Nanobody variants against a bacterial DUF2218 domain-containing protein

The binder covers a face of beta strands and the adjoining tail of a bacterial DUF2218 domain-containing protein. This surface mixes hydrophobic side chains and an exposed glycine with glutamines and a few acidic residues.

Target sequence: MIVLQIVPRAGTDAYKLLRDKVTHEARTWSWRNKAKTRLQHVQKRAGYIEVGSAEGVVVAQIVPAKESDQFFLAEKFIGRLIAWFADDLATINLQFLDVPRTKKKK

Starting nanobody: EVQLVESGGGVVQPGGSLRLSCAASGFTSIFNTMYWYRQAAGIERELIATISFFGLTKYVDSVKGRFTISRDNSENTMYLQMNSLRAEDTGLYYCARTMIFTNRRKYWGQGTLVTVSS

The two are predicted to dock like this:
């Protein structure tokens, strides 16, 4: 399971930046819901990204349709974060979390 | 400082139900992922269910449709509703929690025993 933390430079709200960019300018990303907490890529069958925020910091979880789609979504999203906000962000953290095995044995 | 305490284990007949609870204290981060593990005698501890901060859940195939993980962030508590229990569900059940993007440490409870027998 892939989670992301998006930490802005001081005085910046990363969620506001992301919300405004996706709402007004993005061509390959859009909001899946009215609350603007679920991002989807134009390849909608790949799944989506859950987005929350606290104190200007964004936390995101990749929610893939199938396991391999998580790497596609993470790569595409991180690439956009860099391209859009290189001057606004201090850190992007990615963490792999444990998940239950879905296959036999072990 | 950080503590996880499981409760709700016991002895139940096959086909019965139990609800496990995991109370947490001493956590300072609002972002965390919670886990249920189980361990039968002579077997490695198995991750059976997880729930994210966003409430998104995943299960091992052997418990899908029978077990439901949930969380109450206002009470800092996680639950495991176990229905249609089978003899192979017997074991020690552990809750665990990871504080994402902090010390990467997984915190563990002491375990609660579930025995499914006729």
């Amino acid at each position: 399971m892939i989670v992301l933390q998006i930490v802005p430079r001081a005085g910046t709200d990363a969620y506001k930046l992301l919300r405004d960019k996706v709402t007004h300018e993005a061509r390959t990303w859009s909001w899946r819901n009215k609350a603007k907490t679920r991002l989807q890529h134009v390849q909608k069958r790949a799944g989506y990204i859950e987005v929350g925020s606290a104190e200007g910091v964004v936390v995101a979880q990749i929610v893939p349709a199938k396991e391999s789609d998580q790497f596609f979504l993470a790569e595409k999203f991180i690439g956009r974060l860099i391209a859009w906000f290189a001057d606004d962000l201090a850190t992007i953290n990615l963490q792999f979390l444990d998940v239950p095995r879905t296959k036999k044995k072990k | 400082e950080v503590q996880l305490v499981e409760s709700g284990g016991g002895v139940v007949q096959p086909g019965g139900s139990l609800r496990l609870s995991c109370a947490a204290s001493g956590f300072t981060s609002i972002f965390n992922t919670m886990y249920w593990y189980r361990q039968a005698a002579g077997i490695e501890r198995e991750l059976i269910a997880t729930i994210s901060f966003f409430g998104l859940t995943k299960y091992v195939d052997s418990v899908k449709g029978r077990f439901t993980i949930s969380r109450d962030n206002s009470e800092n508590t996680m639950y495991l509703q176990m229905n249609s229990l089978r003899a192979e569900d017997t074991g020690l059940y552990y809750c665990a929690r990871t504080m994402i993007f902090t010390n990467r440490r997984k915190y563990w409870g002491q375990g609660t025993l579930v025995t499914v027998s006729s």

All structures and binding effects described here are predicted by computation rather than measured in a laboratory. Numbering is sequential along each chain and follows no antibody scheme. Mutations are always in the binder, and the residues it contacts are the target's. Each trial modifies the template, the best design so far, and is compared with it.

Trial 1. What does N32S+L56T+K58Y+F101L do? Binder N32 has no stable contact, L56 touches target Q61, K58 meets V99 and P100, and F101 covers V3, L4, Q5, N93 and Q95.

Prediction: The set is predicted to be neutral, so the template stays. Y58 adds contact with target M1 and a hydrogen bond to Q61, but T56 only grazes Q61 and L101 keeps just Q5. Gains and losses may cancel.

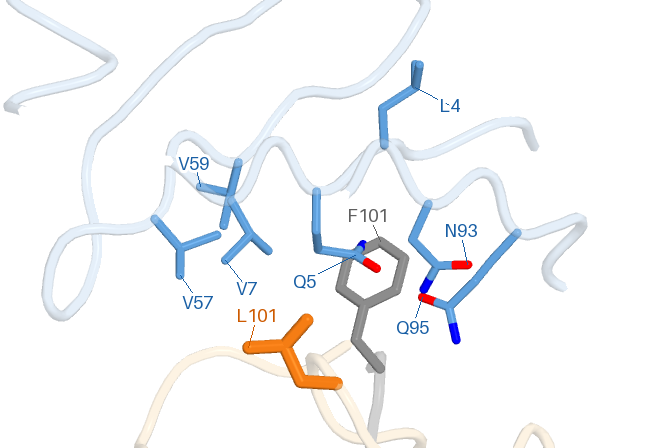
F101L near target Q5, N93 and Q95, with the old side chain gray, the new one orange and target residues blue. Only one of the repeated predictions is pictured each time, with dashes for its possible hydrogen bonds; the discussion ignores those that don't recur across predictions.

Trial 2. How does Y35F+F54N+F101K fare? Binder Y35 rests against target D98, F54 in CDR2 spans E50 to G52 and V59 to Q61, and F101 in CDR3 covers the patch around Q5.

Prediction: It is computed to be strongly unfavorable. No reliable binding arrangement emerges, plausibly because polar side chains replace two rings that covered the strands.

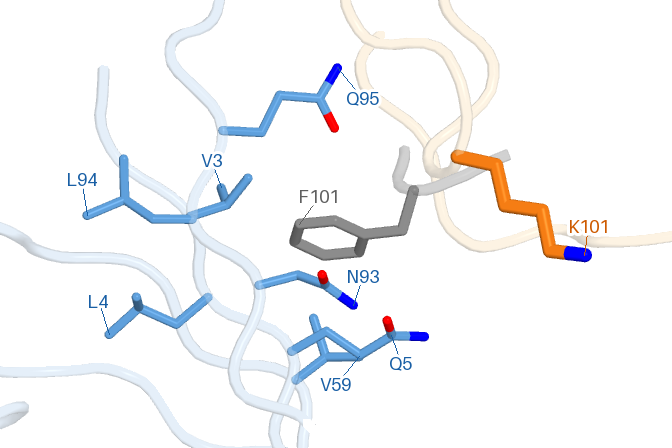
F101K overlaid on the template's pose, near target V3, Q5 and Q95.

Trial 3. What follows from F31M+T33V+L56T+F101L? In CDR1, F31 touches target A54 and V59, and T33 touches L97. Binder L56 meets Q61, and F101 the Q5 patch.

Prediction: The predicted effect is neutral, and the set is dropped. M31 keeps its partners, V33 adds target M1, T56 loosens, and L101 touches Q5 and V57. These hydrophobic replacements appear tolerable.

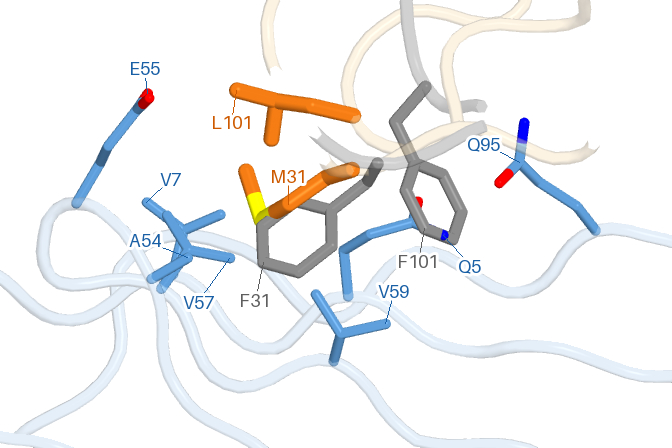
F101L and F31M near target Q5, A54, V57 and V59.

Trial 4. What about Y35D+F101H, where binder Y35 touches target D98 and F101 covers the Q5 patch?

Prediction: The pair is predicted to be deleterious. D35 makes no lasting contact, and H101 only brushes target Q5 and Q95. Lost packing is a likely cause, perhaps compounded by repulsion between D35 and target D98.

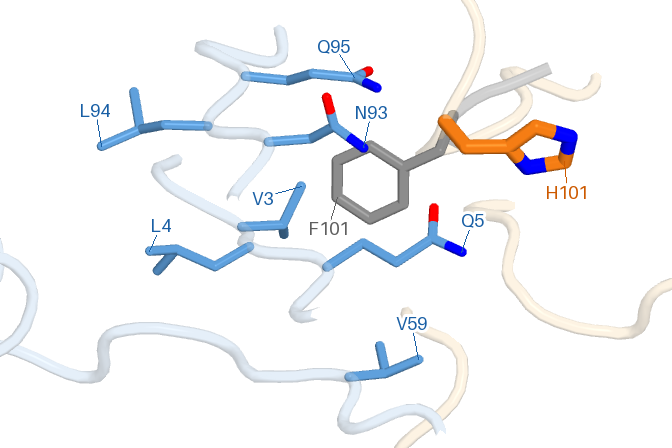
F101H near target V3, Q5 and Q95.

Trial 5. How does L56Y+K58Y compare? In CDR2, L56 touches target Q61, while K58 lies against V99 and P100.

Prediction: The pair is computed to be favorable and enters the template. Y56 hydrogen-bonds to target Y48 and E50 and touches Q61 and V63. Y58 keeps the tail contacts, adds M1 and hydrogen-bonds to Q61. Tyrosine's ring and hydroxyl probably suit this mixed surface, though neither mutation is tested alone.

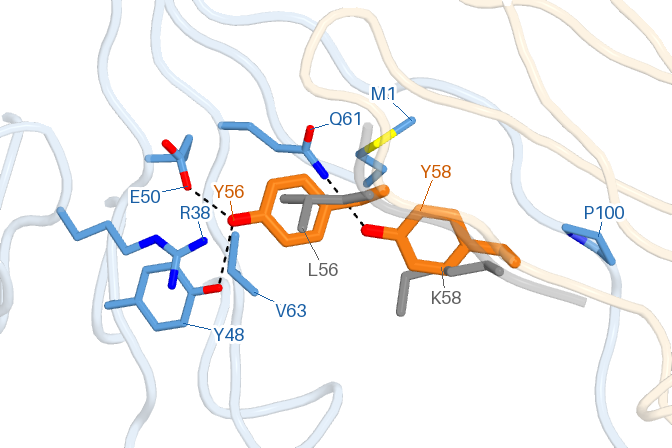
L56Y and K58Y near target Y48, E50, Q61 and P100.

Trial 6. What does F31Y+F53M+Y56L+F101L do? Binder F31 touches target V59, F53 has no stable partner, Y56 bonds to Y48 and E50, and F101 covers the Q5 patch and V59.

Prediction: The predicted effect is positive, and all four mutations are carried forward. Y31 hydrogen-bonds to the backbone of target S53, M53 reaches V59, and L101 touches Q5, V7 and N93, with a backbone hydrogen bond to Q5. L56 retains only V63, so the Y56 hydrogen bonds seem dispensable in this combination.

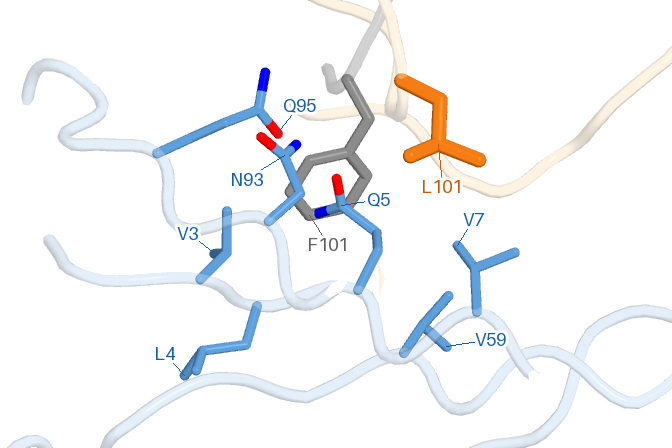
F101L near target Q5, V7 and N93.

Trial 7. What comes of I30D+Y31F+T98Q? Binder I30 has no stable contact, Y31 bonds to the backbone of target S53, and T98 touches L97.

Prediction: The set is predicted to be neutral and is not kept. F31 still lies against target S53 without the hydrogen bond, and Q98 keeps L97. A new bond from binder D61 to the backbone of target K103 may help compensate.

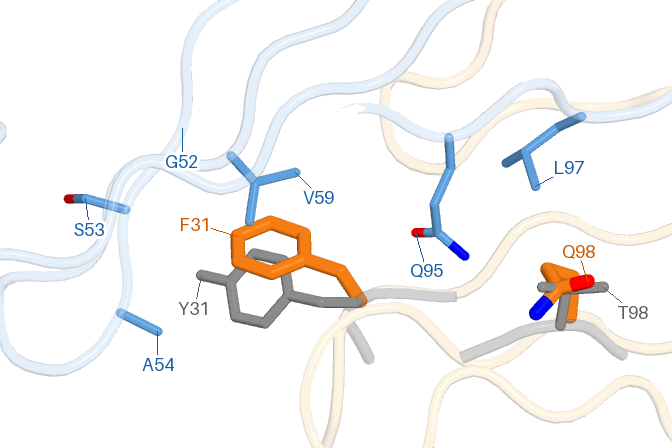
Y31F and T98Q near target S53, V59 and L97.

Trial 8. How does Y35N+F54V+L56R+M99D fare? Binder Y35 touches target D98, F54 covers the strands around G52, L56 meets V63, and M99 grazes Q95.

Prediction: The predicted effect is strongly negative. V54 keeps only target E50, N35 scarcely reaches D98, and D99 has no stable partner. R56 forms a salt bridge with E67 and bonds to the P64 backbone, apparently too little to offset the lost aromatic packing.

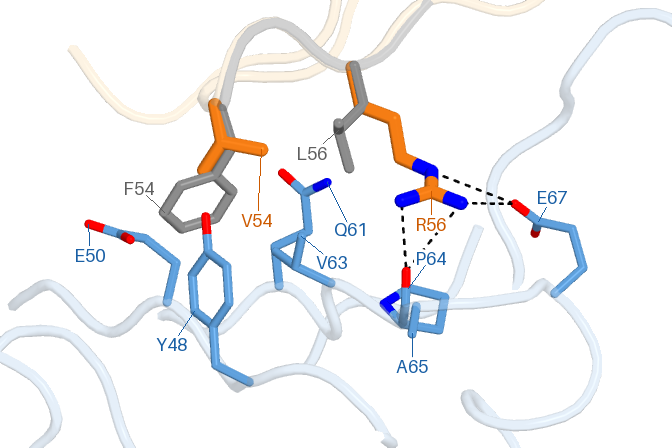
F54V and L56R near target E50, P64 and E67, with the template overlaid on the new pose.

Trial 9. What about Y31N+Y59N+L101A? Binder Y31 contacts target S53, A54 and V59, Y59 grazes P100, and L101 touches Q5, V7 and N93.

Prediction: This is computed to be unfavorable. N31 bonds to target Q95 instead, N59 remains peripheral, and A101 loses its contacts. The shorter side chains at 31 and 101 probably cover the strands less well.

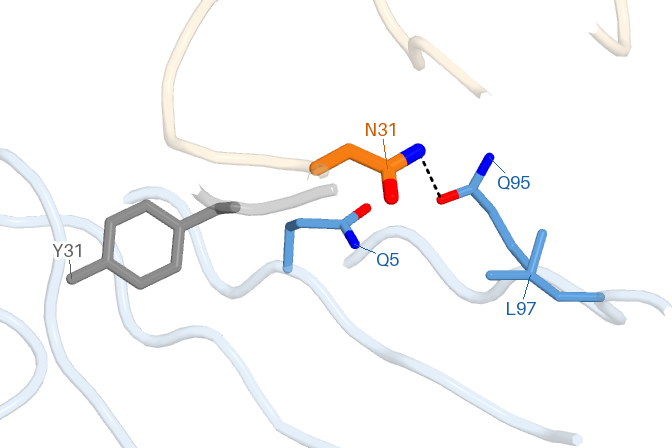
Y31N near target Q5, Q95 and L97, with the template overlaid on the new pose.

Trial 10. What does Y31T+Y35Q+S52Y+Y58L do? Binder Y31 bonds to target S53, Y35 touches D98, and both S52 and Y58 touch M1 and hydrogen-bond to Q61.

Prediction: It is predicted to be highly deleterious, and the binder cannot be placed with confidence. Removing three tyrosines while possibly crowding position 52 could be responsible.

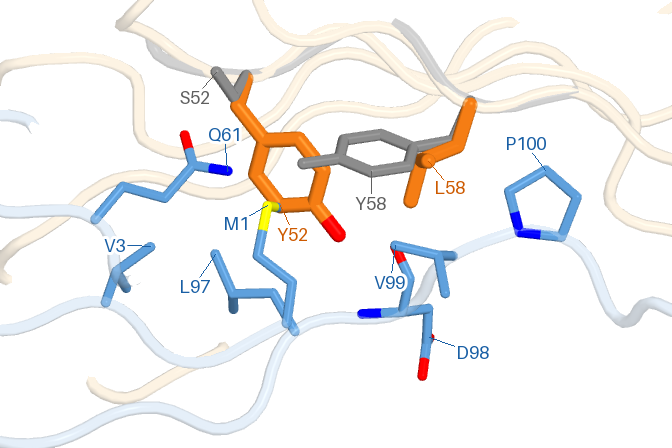
Y58L and S52Y overlaid on the template's pose, near target M1, Q61 and P100.

Trial 11. How does Y31F+S52A+T98E compare? The hydroxyls of binder Y31 and S52 bond to target S53 and Q61, respectively, and T98 touches L97.

Prediction: The set is computed to be strongly unfavorable. Packing at these positions persists, but both hydrogen bonds vanish. Since Y31F also appears in neutral trial 7, suspicion falls on the lost Q61 bond or the new charge beside hydrophobic target L97.

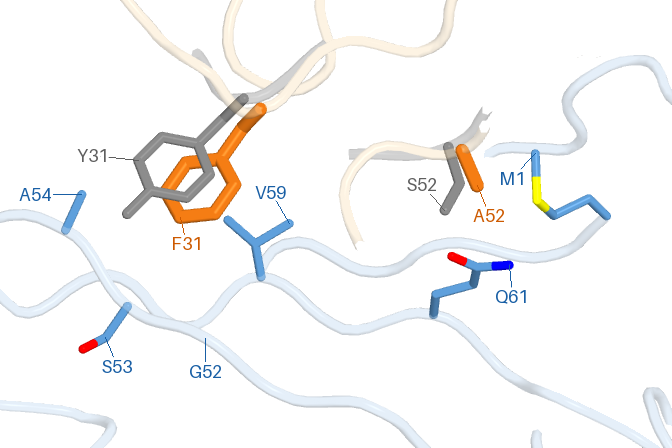
Y31F and S52A near target M1, S53 and Q61.

Trial 12. What follows from T50H+L101N+T102Y? Binder T50 bonds to the backbone of target D98, L101 contacts Q5, V7 and N93, and T102 brushes Q95.

Prediction: The predicted effect is sharply negative. With no dependable model of the complex, crowding by the larger residues and loss of hydrophobic contact at 101 are only possibilities.

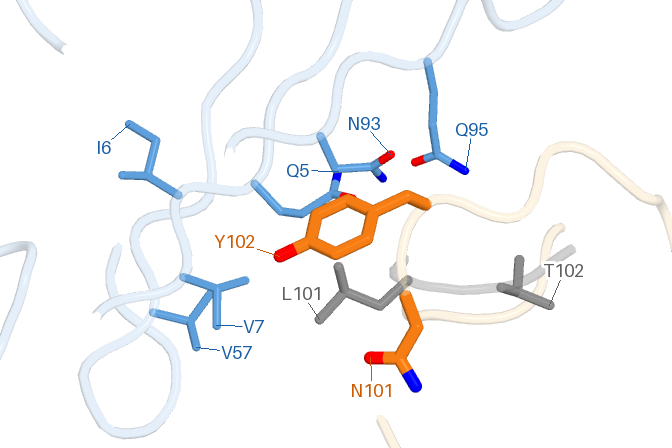
L101N and T102Y overlaid on the template's pose, near target Q5, V7 and Q95.

Trial 13. What about I30D+T33V+T98Q? Binder I30 has no stable partner, while T33 and T98 both touch target L97.

Prediction: The set is predicted to be beneficial and joins the template. V33 shifts to target M1, Q98 keeps L97, and D30 remains without a partner. Binder I100 gains V59, and D61 bonds to the K103 backbone. Trial 7 shares I30D+T98Q, so adding V33, keeping Y31 or both probably make the difference.

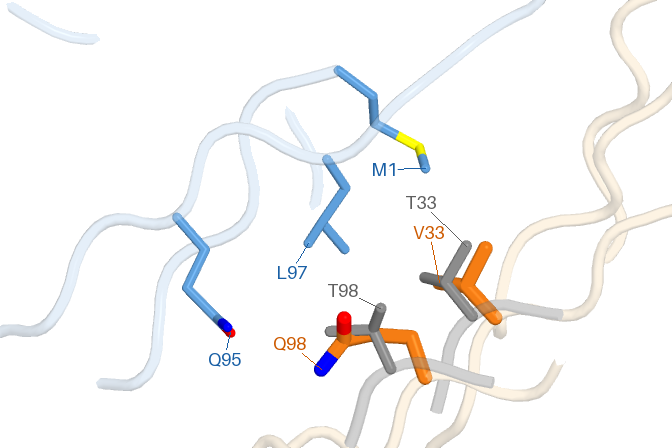
T33V and T98Q near target M1, Q95 and L97.

Trial 14. What does F54G+I100T do? Binder F54 covers target E50, V51, G52, V59 and Q61, and I100 touches V3, Q5 and V59.

Prediction: The pair is computed to be highly unfavorable, leaving the binder's position uncertain. Both mutations remove hydrophobic bulk over target V59, which probably undermines the center of the interface.

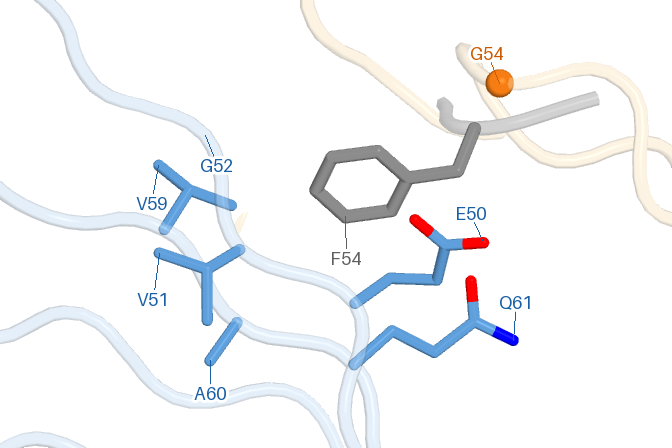
F54G overlaid on the template's pose, near target G52, V59 and Q61.

Trial 15. How does Y31T+M53N+Y58N+L101M fare? Binder Y31 bonds to target S53, M53 touches V3, Y58 contacts Q61, V99 and P100, and L101 meets Q5 and V59.

Prediction: The predicted effect is strongly negative. T31 and N53 only skim the strands, N58 keeps just target P100, and M101 moves to V57. Losing the reach and hydrogen bonds of both tyrosines likely contributes.

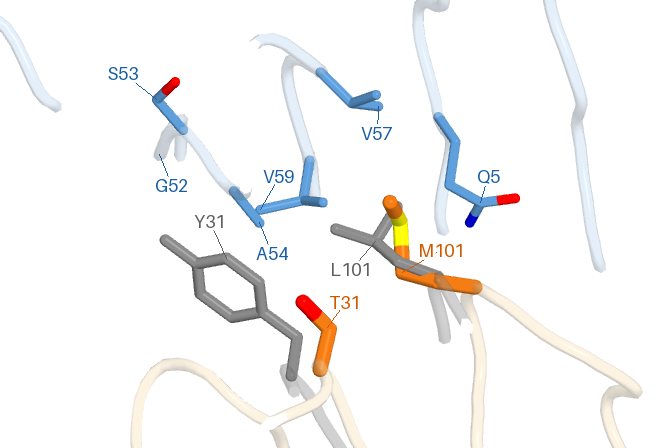
L101M and Y31T near target Q5, S53, V57 and V59.

Trial 16. What comes of Y31L+T50V+Y59H? Binder Y31 contacts target G52, S53 and V59, while T50 and Y59 lightly touch the tail around P100.

Prediction: This is predicted to be deleterious. L31 keeps only target V59, V50 rests on P100, and H59 stays marginal. Leucine cannot supply the S53 hydrogen bond, which may explain part of the decline.

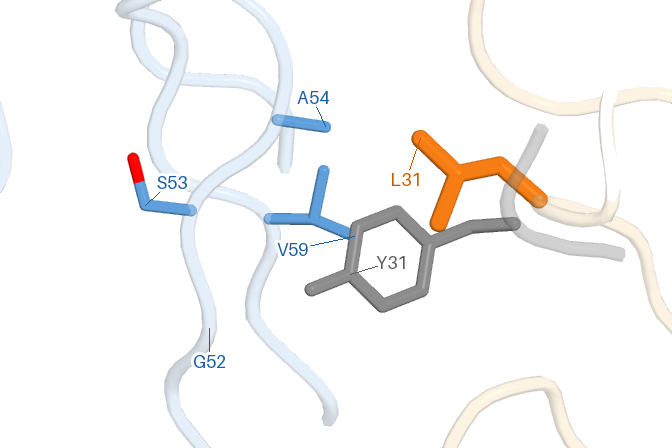
Y31L near target G52, S53 and V59.

Trial 17. What about Y31Q+F54N, which replaces two binder rings lying against target G52 and V59?

Prediction: It is computed to be strongly unfavorable. Q31 hardly reaches the target, while N54 touches E50 and hydrogen-bonds to Q61. That polar contact seems a poor substitute for broad aromatic packing.

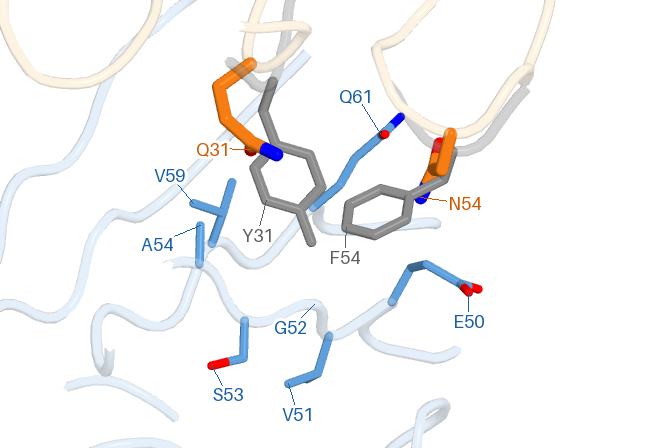
F54N and Y31Q near target E50, G52, V59 and Q61.

Trial 18. How does Y31N+R104N compare? Binder Y31 contacts target G52, S53 and V59, and R104 leans on Q95.

Prediction: The predicted effect is negative. N104 gains a hydrogen bond to target Q95, but N31 retains only V59, which binder I100 and L101 no longer touch. Thinner coverage of the strands is a plausible cause.

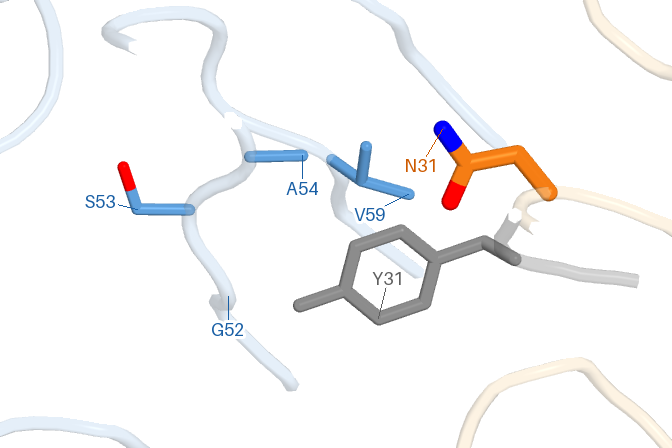
Y31N near target G52, S53 and V59.

Trial 19. What does V33Y+F54V+Y58L+L101M do? Binder V33 touches target M1, F54 covers the strands around G52, Y58 contacts Q61 and the tail, and L101 meets Q5 and V59.

Prediction: The set is predicted to be severely deleterious. No trustworthy complex is available to explain it, although losing F54 and Y58 fits the earlier pattern.

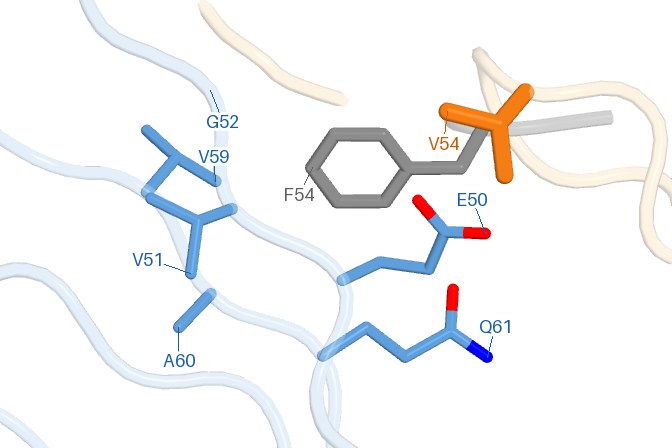
F54V overlaid on the template's pose, near target E50, G52 and V59.

The best design comes from trial 13 and is predicted to be far better than the start. It carries I30D+F31Y+T33V+F53M+K58Y+T98Q+F101L, with position 56 back at leucine.

Final sequence: EVQLVESGGGVVQPGGSLRLSCAASGFTSDYNVMYWYRQAAGIERELIATISMFGLTYYVDSVKGRFTISRDNSENTMYLQMNSLRAEDTGLYYCARQMILTNRRKYWGQGTLVTVSS

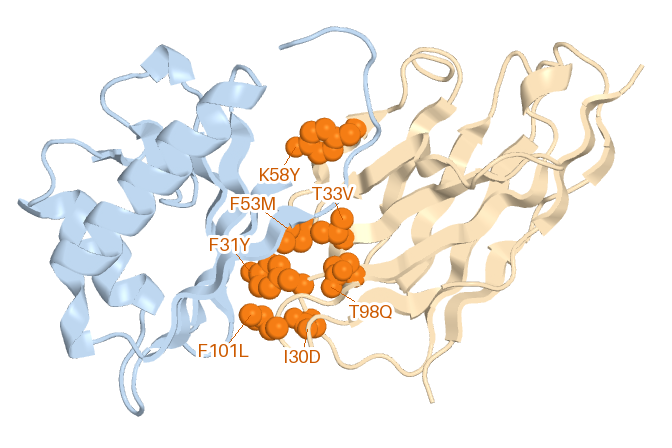
The final complex, with the target pale blue, the binder pale orange and side chains that differ from the start as orange spheres.

The predictions favor a binder that lays rings and hydrophobic side chains across the strands, with hydroxyls placed for hydrogen bonds. Because mutations always come in groups, each position's role is an inference. Binder F54 appears central, probably because target G52 leaves room for a flat ring. The favored arrangement also has Y31 bonding to the backbone of target S53, and a small S52 and an aromatic Y58 both bonding to Q61. Along the tail, binder Y35 and L47 rest against target D98, and K106 forms a salt bridge with it.

Near target Q5 and V59, the predictions favor isoleucine at binder position 100 and leucine or phenylalanine at 101, while position 56 accommodates leucine, tyrosine or threonine. They disfavor combinations that shrink F54, replace Y35, S52 or Y58, put small or polar nonaromatic residues at 31 or 101, or place acidic side chains beside target L97 and D98.